User: The target is histidinol-phosphate aminotransferase 2 from Pseudomonadota.

Target sequence: MQDTEYLEEGRRLNESGMLQLQEGFRELGLGWIPSKGNFICVDLGQVAAPVFQGLLREGVIVRPVANYGMPNHLRITIGLPAENSRFLEALAKVLARG

Starting antibody Fv: VH: QVQLVQSGAEVKKPGSSVKVSCKASGGTLYDHVVSWVRQAPGQGLEWMGWIISIARTTNYAQKFQGRVIITADESSNTAYMELNSLKSEDTAVYYCAKSPPIEEILEDPDAFVKGMIWGQGTMVTVSS VL: DIVLTQTPLSLPVSLGDQASISCRSSQSLVDDDGNTYLHWYLQKPGQSPKLLIYKVSNRASGVPDRFSGSGSGTDFTLKISRVEAEDLGVYFCSQTGEGFRLTFGAGTKLELK

In silico complex, binder last:
């Protein structure tokens, strides 16, 4: 009983975080690869490496996926609402500089 | 069940081009890795490249860079491999192969080969 | 670029024999994540290749336990403990590189004496 409720609550939190990130990406004019996992791959439409470095300087750690042959994407782990907001704010700042 | 059906055998002259199709049934290609591999008669397998349509990216083997074009059409659920400037050494069976969705592979890279399914192959003969 | 060298190129056997096929890589296949993406395929006459072993020693779904893979770094071996008629065909080692780029060995033909 408790295991089922815990798993369902985790799924709801992941789904809401996914929607938060998707809306943020939409507002920034970015695409993404749909996912049901605990991550989402944003399509930056440009080489991701400089954006990754900019995010790192803002204290935000994301995962490049160039080693999968996808140099224009970043893998973003779904976090808590505040963590997702912090990431989206940093991303907006980094993209505005370039 | 997901199946890949490739276009029929072709006979081509040197200097021409060939475009082999690979149609999926029972599942989509759009968010999957679709690879192309060829095999000359009596010889080994040779990777040519792949496409991930949802990621808008392709990747080609250096040997074929500049001669191969891999595309896909979402509405027809069909991937294509076009090889230009054909030579007699391009005589081979051409296979398409479909891996699981890229989202799954990003989570578990083993899925790339574990979940790969292959088309039946298309014989392309280049002779003068 | 990575080169996979298979030996032997032809392996005549009798049914029930043990068979051993070698694959040597021109450089270490240990990836940055610590895994070794070295795989084995069987291609039977008139068919597309089928995965037997992935990541050195893991059997693919439905592959009998008479097939085993081993090795590390640059040297790898596929063994068949008791060859059956359905095992005849061409065996390829393969590796998955960065960007899901694939490399194949030239193949080893397992055939009856």

Reply: All structures and binding effects here are computational predictions, with no experimental measurements behind them.

User: Numbering sequentially along the heavy chain (HC) and light chain (LC), what happens with valine in place of HC Leu106? This CDR-H3 leucine packs against target Phe39, Val65 and Tyr68, and its backbone hydrogen-bonds to Arg75.

Reply: The modelled interface deteriorates sharply, and no reliable binding arrangement emerges. Valine is shorter and branches near the backbone, so it probably cannot fill the same hydrophobic patch.

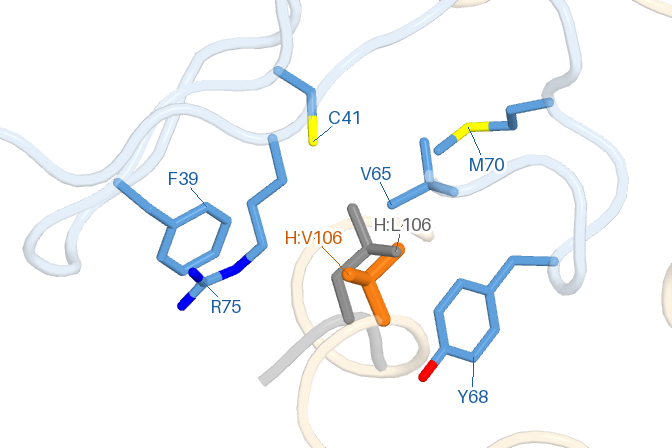
Valine in place of HC Leu106 near target Phe39, Val65, Tyr68 and Arg75, with the old side chain gray, the new one orange and target residues blue. The close-ups each come from a single predicted structure, whose polar contacts are dashed; some don't hold up in repeat predictions, and the text doesn't count them.

User: And glutamate in place of that same Leu106?

Reply: This is predicted to destabilize the complex greatly, again leaving its geometry uncertain. Although target Arg75 is nearby, a charge is likely costly among such greasy neighbours. Leucine stays.

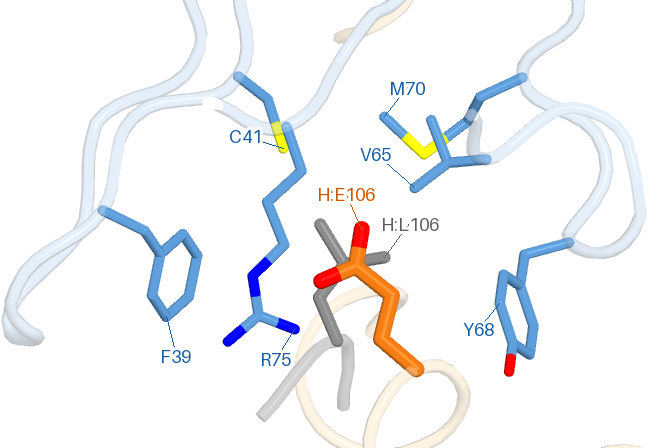
Glutamate in place of HC Leu106, with target Phe39, Val65, Tyr68 and Arg75.

User: What about aspartate in place of HC Ile54 with threonine in place of LC Gly99? The CDR-H2 isoleucine touches target Ile33 and Pro34, while the CDR-L3 glycine makes a backbone-to-backbone hydrogen bond with Asn67.

Reply: The modelled interface deteriorates badly, so neither is kept. The antibody shifts, with Asp54 forming a salt bridge to target Arg26 and Thr99 landing on Ile33 and Phe39. Putting charge at a hydrophobic contact may be responsible, but the replacements cannot be separated here.

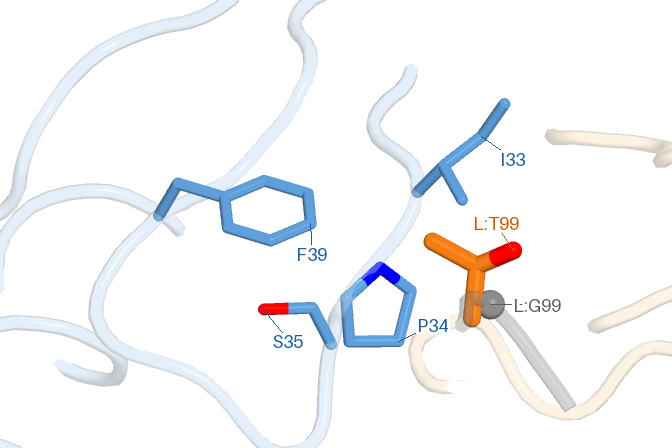
Threonine in place of LC Gly99, with the old binder overlaid on the new pose, near target Ile33, Pro34, Ser35 and Phe39.

User: Consider glutamate in place of HC Ile52, which grazes target Met70, plus tyrosine in place of LC Phe100, which rests on Tyr68.

Reply: The pair is predicted to destabilize the complex severely and is dropped. No dependable placement is found. Both add polarity beside largely nonpolar surfaces, so either could be at fault.

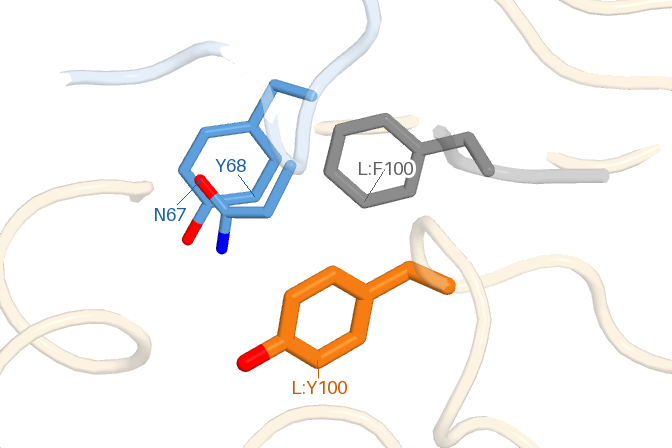
Tyrosine in place of LC Phe100, with target Asn67 and Tyr68.

User: How does serine fare in place of HC Glu107, which lies against target Phe39?

Reply: The modelled interface is about as good as before, and the working design keeps glutamate. Serine only brushes Phe39, suggesting that this contact contributes little.

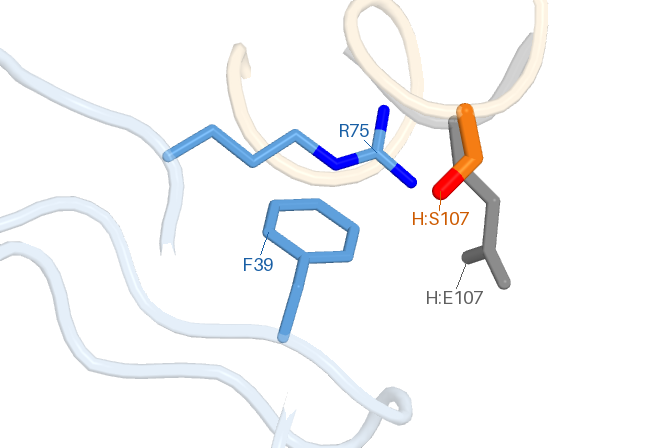
Serine in place of HC Glu107, with target Phe39 and Arg75.

User: What does leucine do in place of LC Phe100, the ring on target Tyr68?

Reply: It is predicted to stabilize the complex, and this variant becomes the working design. Leu100 still contacts Tyr68, and HC Ile105 now does too. The smaller hydrophobic side chain may let both loops settle around the tyrosine.

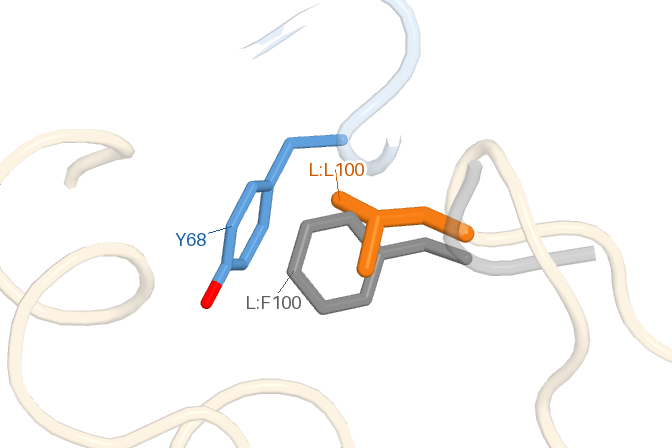
Leucine in place of LC Phe100, with target Tyr68.

User: Suppose we put alanine in place of HC Leu106, on the target's Phe39, Val65 and Tyr68 patch, and methionine in place of LC Leu100, beside Tyr68.

Reply: The modelled interface deteriorates greatly, with no trustworthy docking, so both leucines remain. Given the earlier results at HC 106, alanine probably leaves the patch unfilled, though methionine's share is unknown.

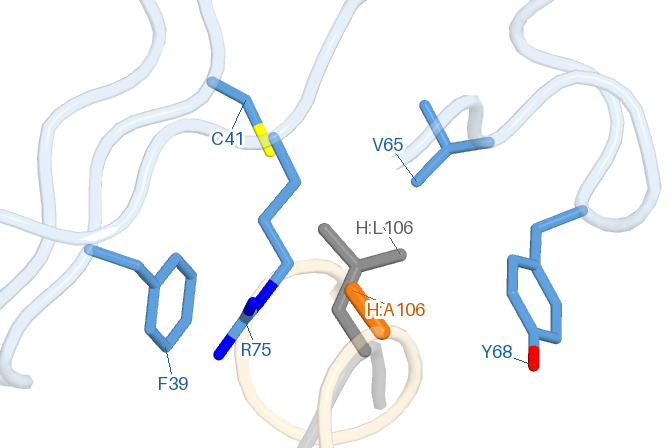
Alanine in place of HC Leu106, with target Phe39, Val65, Tyr68 and Arg75.

User: What about threonine alone in place of LC Gly99, whose backbone bonds to target Asn67?

Reply: Predicted stability is essentially unchanged, and glycine stays. Threonine preserves the hydrogen bond and adds packing against target Asn67 and Gly69. This tolerance points toward HC Asp54 as the problem in the earlier pairing, although the background has since changed.

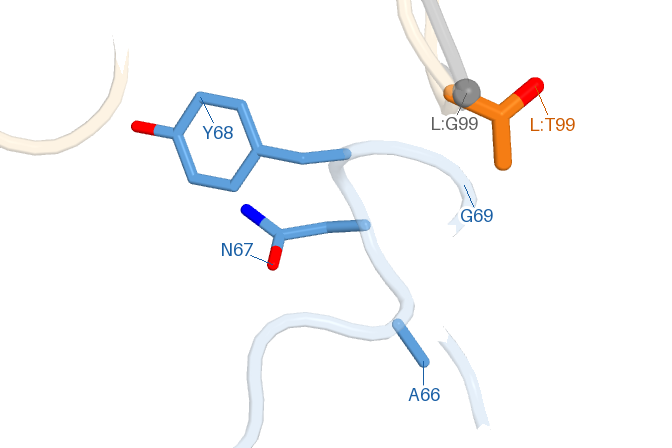
Threonine in place of LC Gly99, with target Ala66, Asn67, Tyr68 and Gly69.

User: Take tryptophan in place of HC Thr57, which just reaches target Gly69, with valine in place of LC Leu100, which touches Tyr68.

Reply: Together they are predicted to destabilize the complex substantially, and neither is retained. Trp57 meets target Pro71, Val100 switches to Asn67, and HC Trp50 picks up Tyr68. LC Glu98 and Gly99 both lose their hold on Asn67. The bulky ring or the shorter valine may pull CDR-L3 out of position.

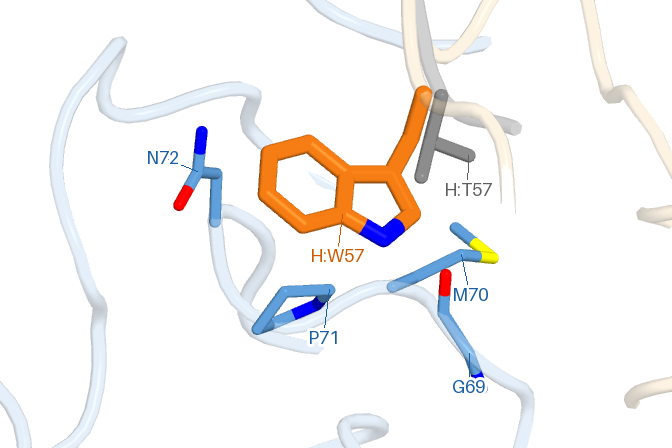
Tryptophan in place of HC Thr57, with target Gly69, Met70, Pro71 and Asn72.

User: And glycine in place of HC Arg56, which forms a salt bridge with target Asp43?

Reply: The modelled interface deteriorates, so arginine stays. Glycine makes no lasting contact, and HC Ile52 loses the packing it has on target Met70 in the working design. The charge pair probably helps hold CDR-H2 against the target.

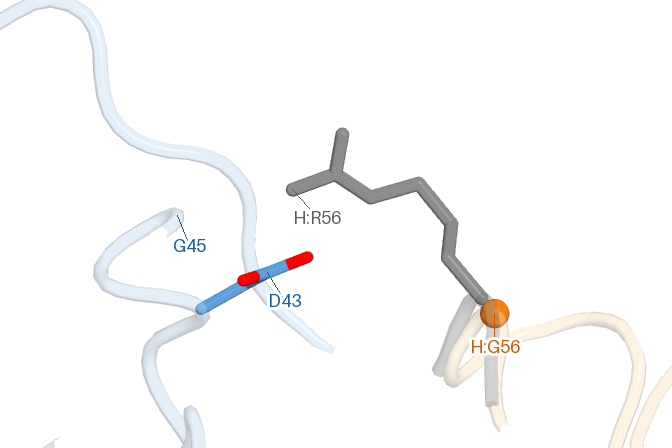
Glycine in place of HC Arg56, with target Asp43 and Gly45.

User: What happens with phenylalanine in place of HC Ile105, another neighbour of target Tyr68?

Reply: A large destabilization of the complex is predicted, and isoleucine remains. Phenylalanine still packs against Tyr68, so the contacts do not explain the result. The ring may be too bulky for this space.

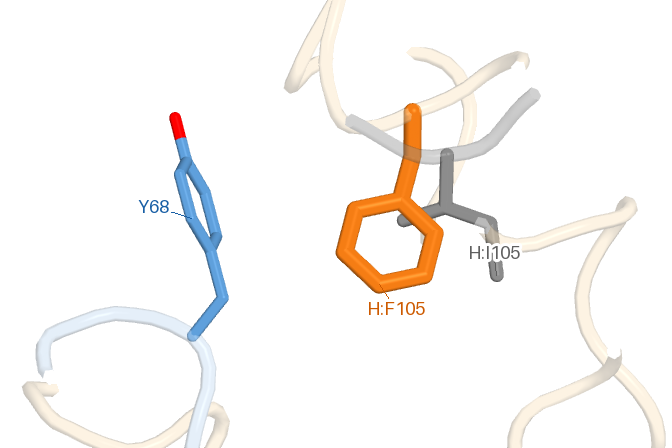
Phenylalanine in place of HC Ile105, with target Tyr68.

User: How about tyrosine in place of HC Trp50, which covers target Gly69, and arginine in place of LC Gly99, the backbone partner of Asn67?

Reply: The modelled interface holds roughly level, and the working design stands. Tyr50 hydrogen-bonds to the backbone of target Tyr68. Arg99 also bonds to Tyr68 and packs against it and Asn67, but loses the backbone bond. Other packing disappears: HC Ile52 on Met70, HC Ile102 on Ile33 and LC Glu98 on Asn67. Gains and losses seem to cancel.

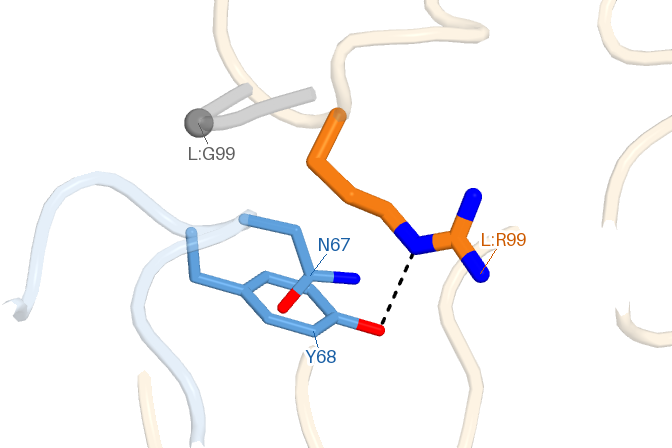
Arginine in place of LC Gly99, with the old binder overlaid on the new pose, near target Asn67 and Tyr68.

User: What of lysine in place of HC Arg56, the partner of target Asp43, with isoleucine in place of LC Leu100, next to Tyr68?

Reply: This variant is predicted to destabilize the complex and is set aside. Lysine hardly reaches Asp43. Ile100 keeps contact with Tyr68 and HC Trp50 gains it, while LC Glu98 leaves Asn67. The missing salt bridge is a plausible cause, as with glycine, but isoleucine may contribute.

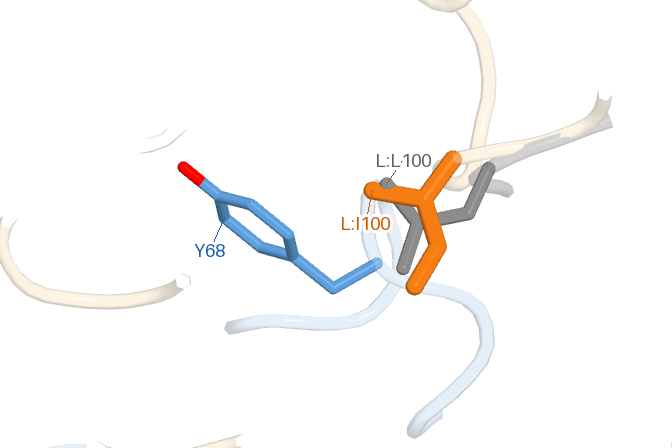
Isoleucine in place of LC Leu100, with target Tyr68.

User: Consider methionine in place of HC Ile52, which packs against target Met70, and serine in place of HC Thr57, which skims Gly69.

Reply: The modelled interface improves, and both enter the working design. Met52 maintains the Met70 contact, while Ser57 hydrogen-bonds to the backbone of Gly69. A flexible hydrophobic side chain and a small hydroxyl group may fit this loop more closely, though neither can be credited alone.

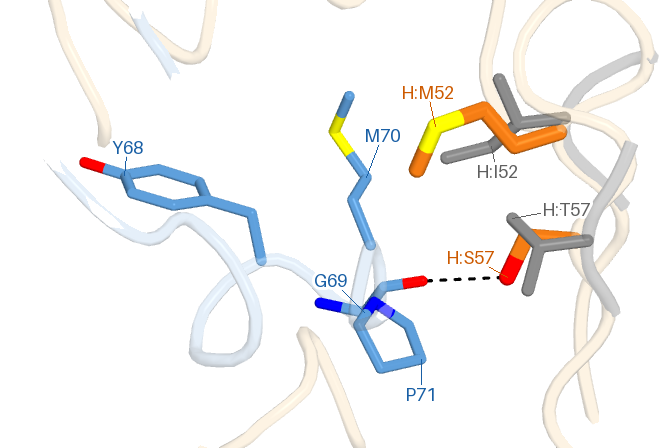
Methionine in place of HC Ile52 and serine in place of HC Thr57, with target Tyr68, Gly69, Met70 and Pro71.

User: What about alanine in place of both HC Ser53, which has no consistent target contact, and HC Glu107, which touches target Phe39?

Reply: Predicted stability hardly moves, so neither is adopted. Ala53 also makes no regular contact, and Ala107 only grazes Phe39. As with serine at HC 107, the long acidic side chain appears dispensable.

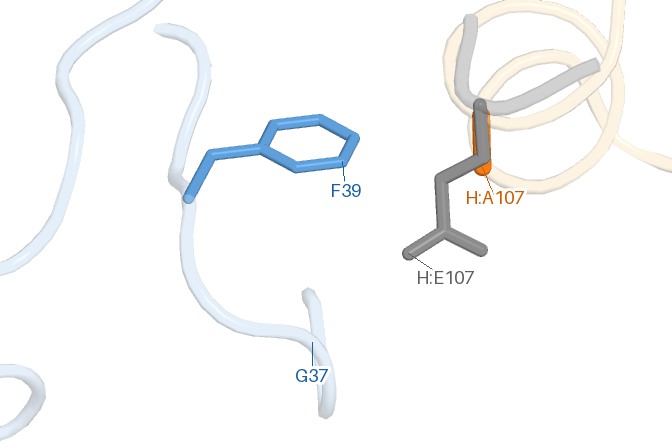
Alanine in place of HC Glu107, with target Gly37 and Phe39.

User: And serine in place of HC Glu103 with threonine in place of LC Gly99? The glutamate packs against target Ser35 and hydrogen-bonds to it and to the Lys36 and Gly37 backbone. The glycine bonds to Asn67.

Reply: The combination is predicted to stabilize the complex and becomes the working design. Ser103 keeps only the Ser35 packing, while Thr99 retains the backbone bond and packs against Asn67 and Gly69. Threonine alone was neutral in an earlier background, so serine or the pairing may matter. Perhaps stripping water from glutamate costs more than its hydrogen bonds repay.

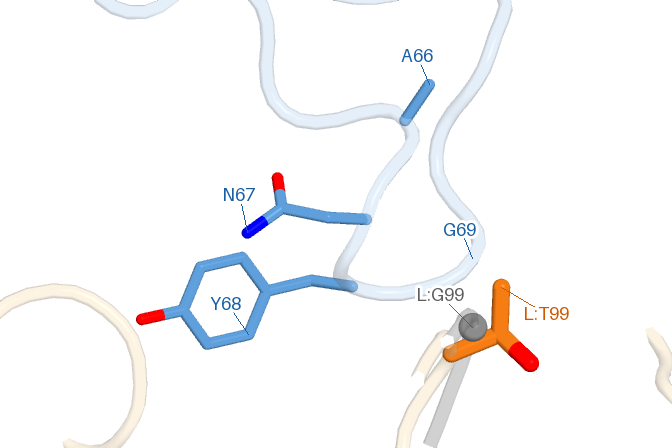
Threonine in place of LC Gly99, with target Ala66, Asn67, Tyr68 and Gly69.

User: Which design is best overall?

Reply: That last variant, whose modelled interface is confidently placed and greatly improved over the start. It carries HC Met52, Ser57 and Ser103 with LC Thr99 and Leu100.

Final sequence: VH: QVQLVQSGAEVKKPGSSVKVSCKASGGTLYDHVVSWVRQAPGQGLEWMGWIMSIARSTNYAQKFQGRVIITADESSNTAYMELNSLKSEDTAVYYCAKSPPISEILEDPDAFVKGMIWGQGTMVTVSS VL: DIVLTQTPLSLPVSLGDQASISCRSSQSLVDDDGNTYLHWYLQKPGQSPKLLIYKVSNRASGVPDRFSGSGSGTDFTLKISRVEAEDLGVYFCSQTGETLRLTFGAGTKLELK

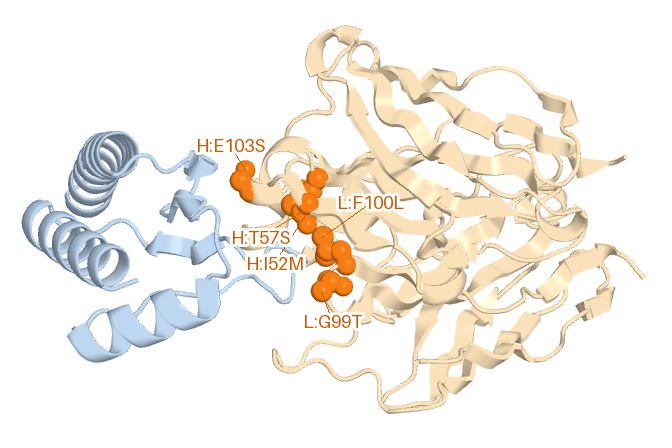
The final complex, with the target pale blue, the binder pale orange and side chains that differ from the start as orange spheres.

User: What does this target want from a binder?

Reply: The predictions favor well-fitted hydrophobic side chains. HC Leu106 appears central, covering target Phe39, Val65, Tyr68 and Met70 while its backbone bonds to Arg75. HC Ile105 and LC Leu100 flank Tyr68, and both do better than phenylalanine. HC Met52, Ile54 and Ile102 extend the packing over Met70 and Ile33.

Among polar contacts, the predictions favor HC Arg56 paired with target Asp43 and the LC 99 backbone bonded to Asn67. Serines at HC 57 and 103 also suit the site, though each arrives with another replacement. HC 107 tolerates small residues.

They argue against shortening or charging HC Leu106 and against losing the salt bridge. With less certainty, since these come only from paired replacements, they also disfavor acidic residues at HC 52 or 54 and a bulky ring at HC 57.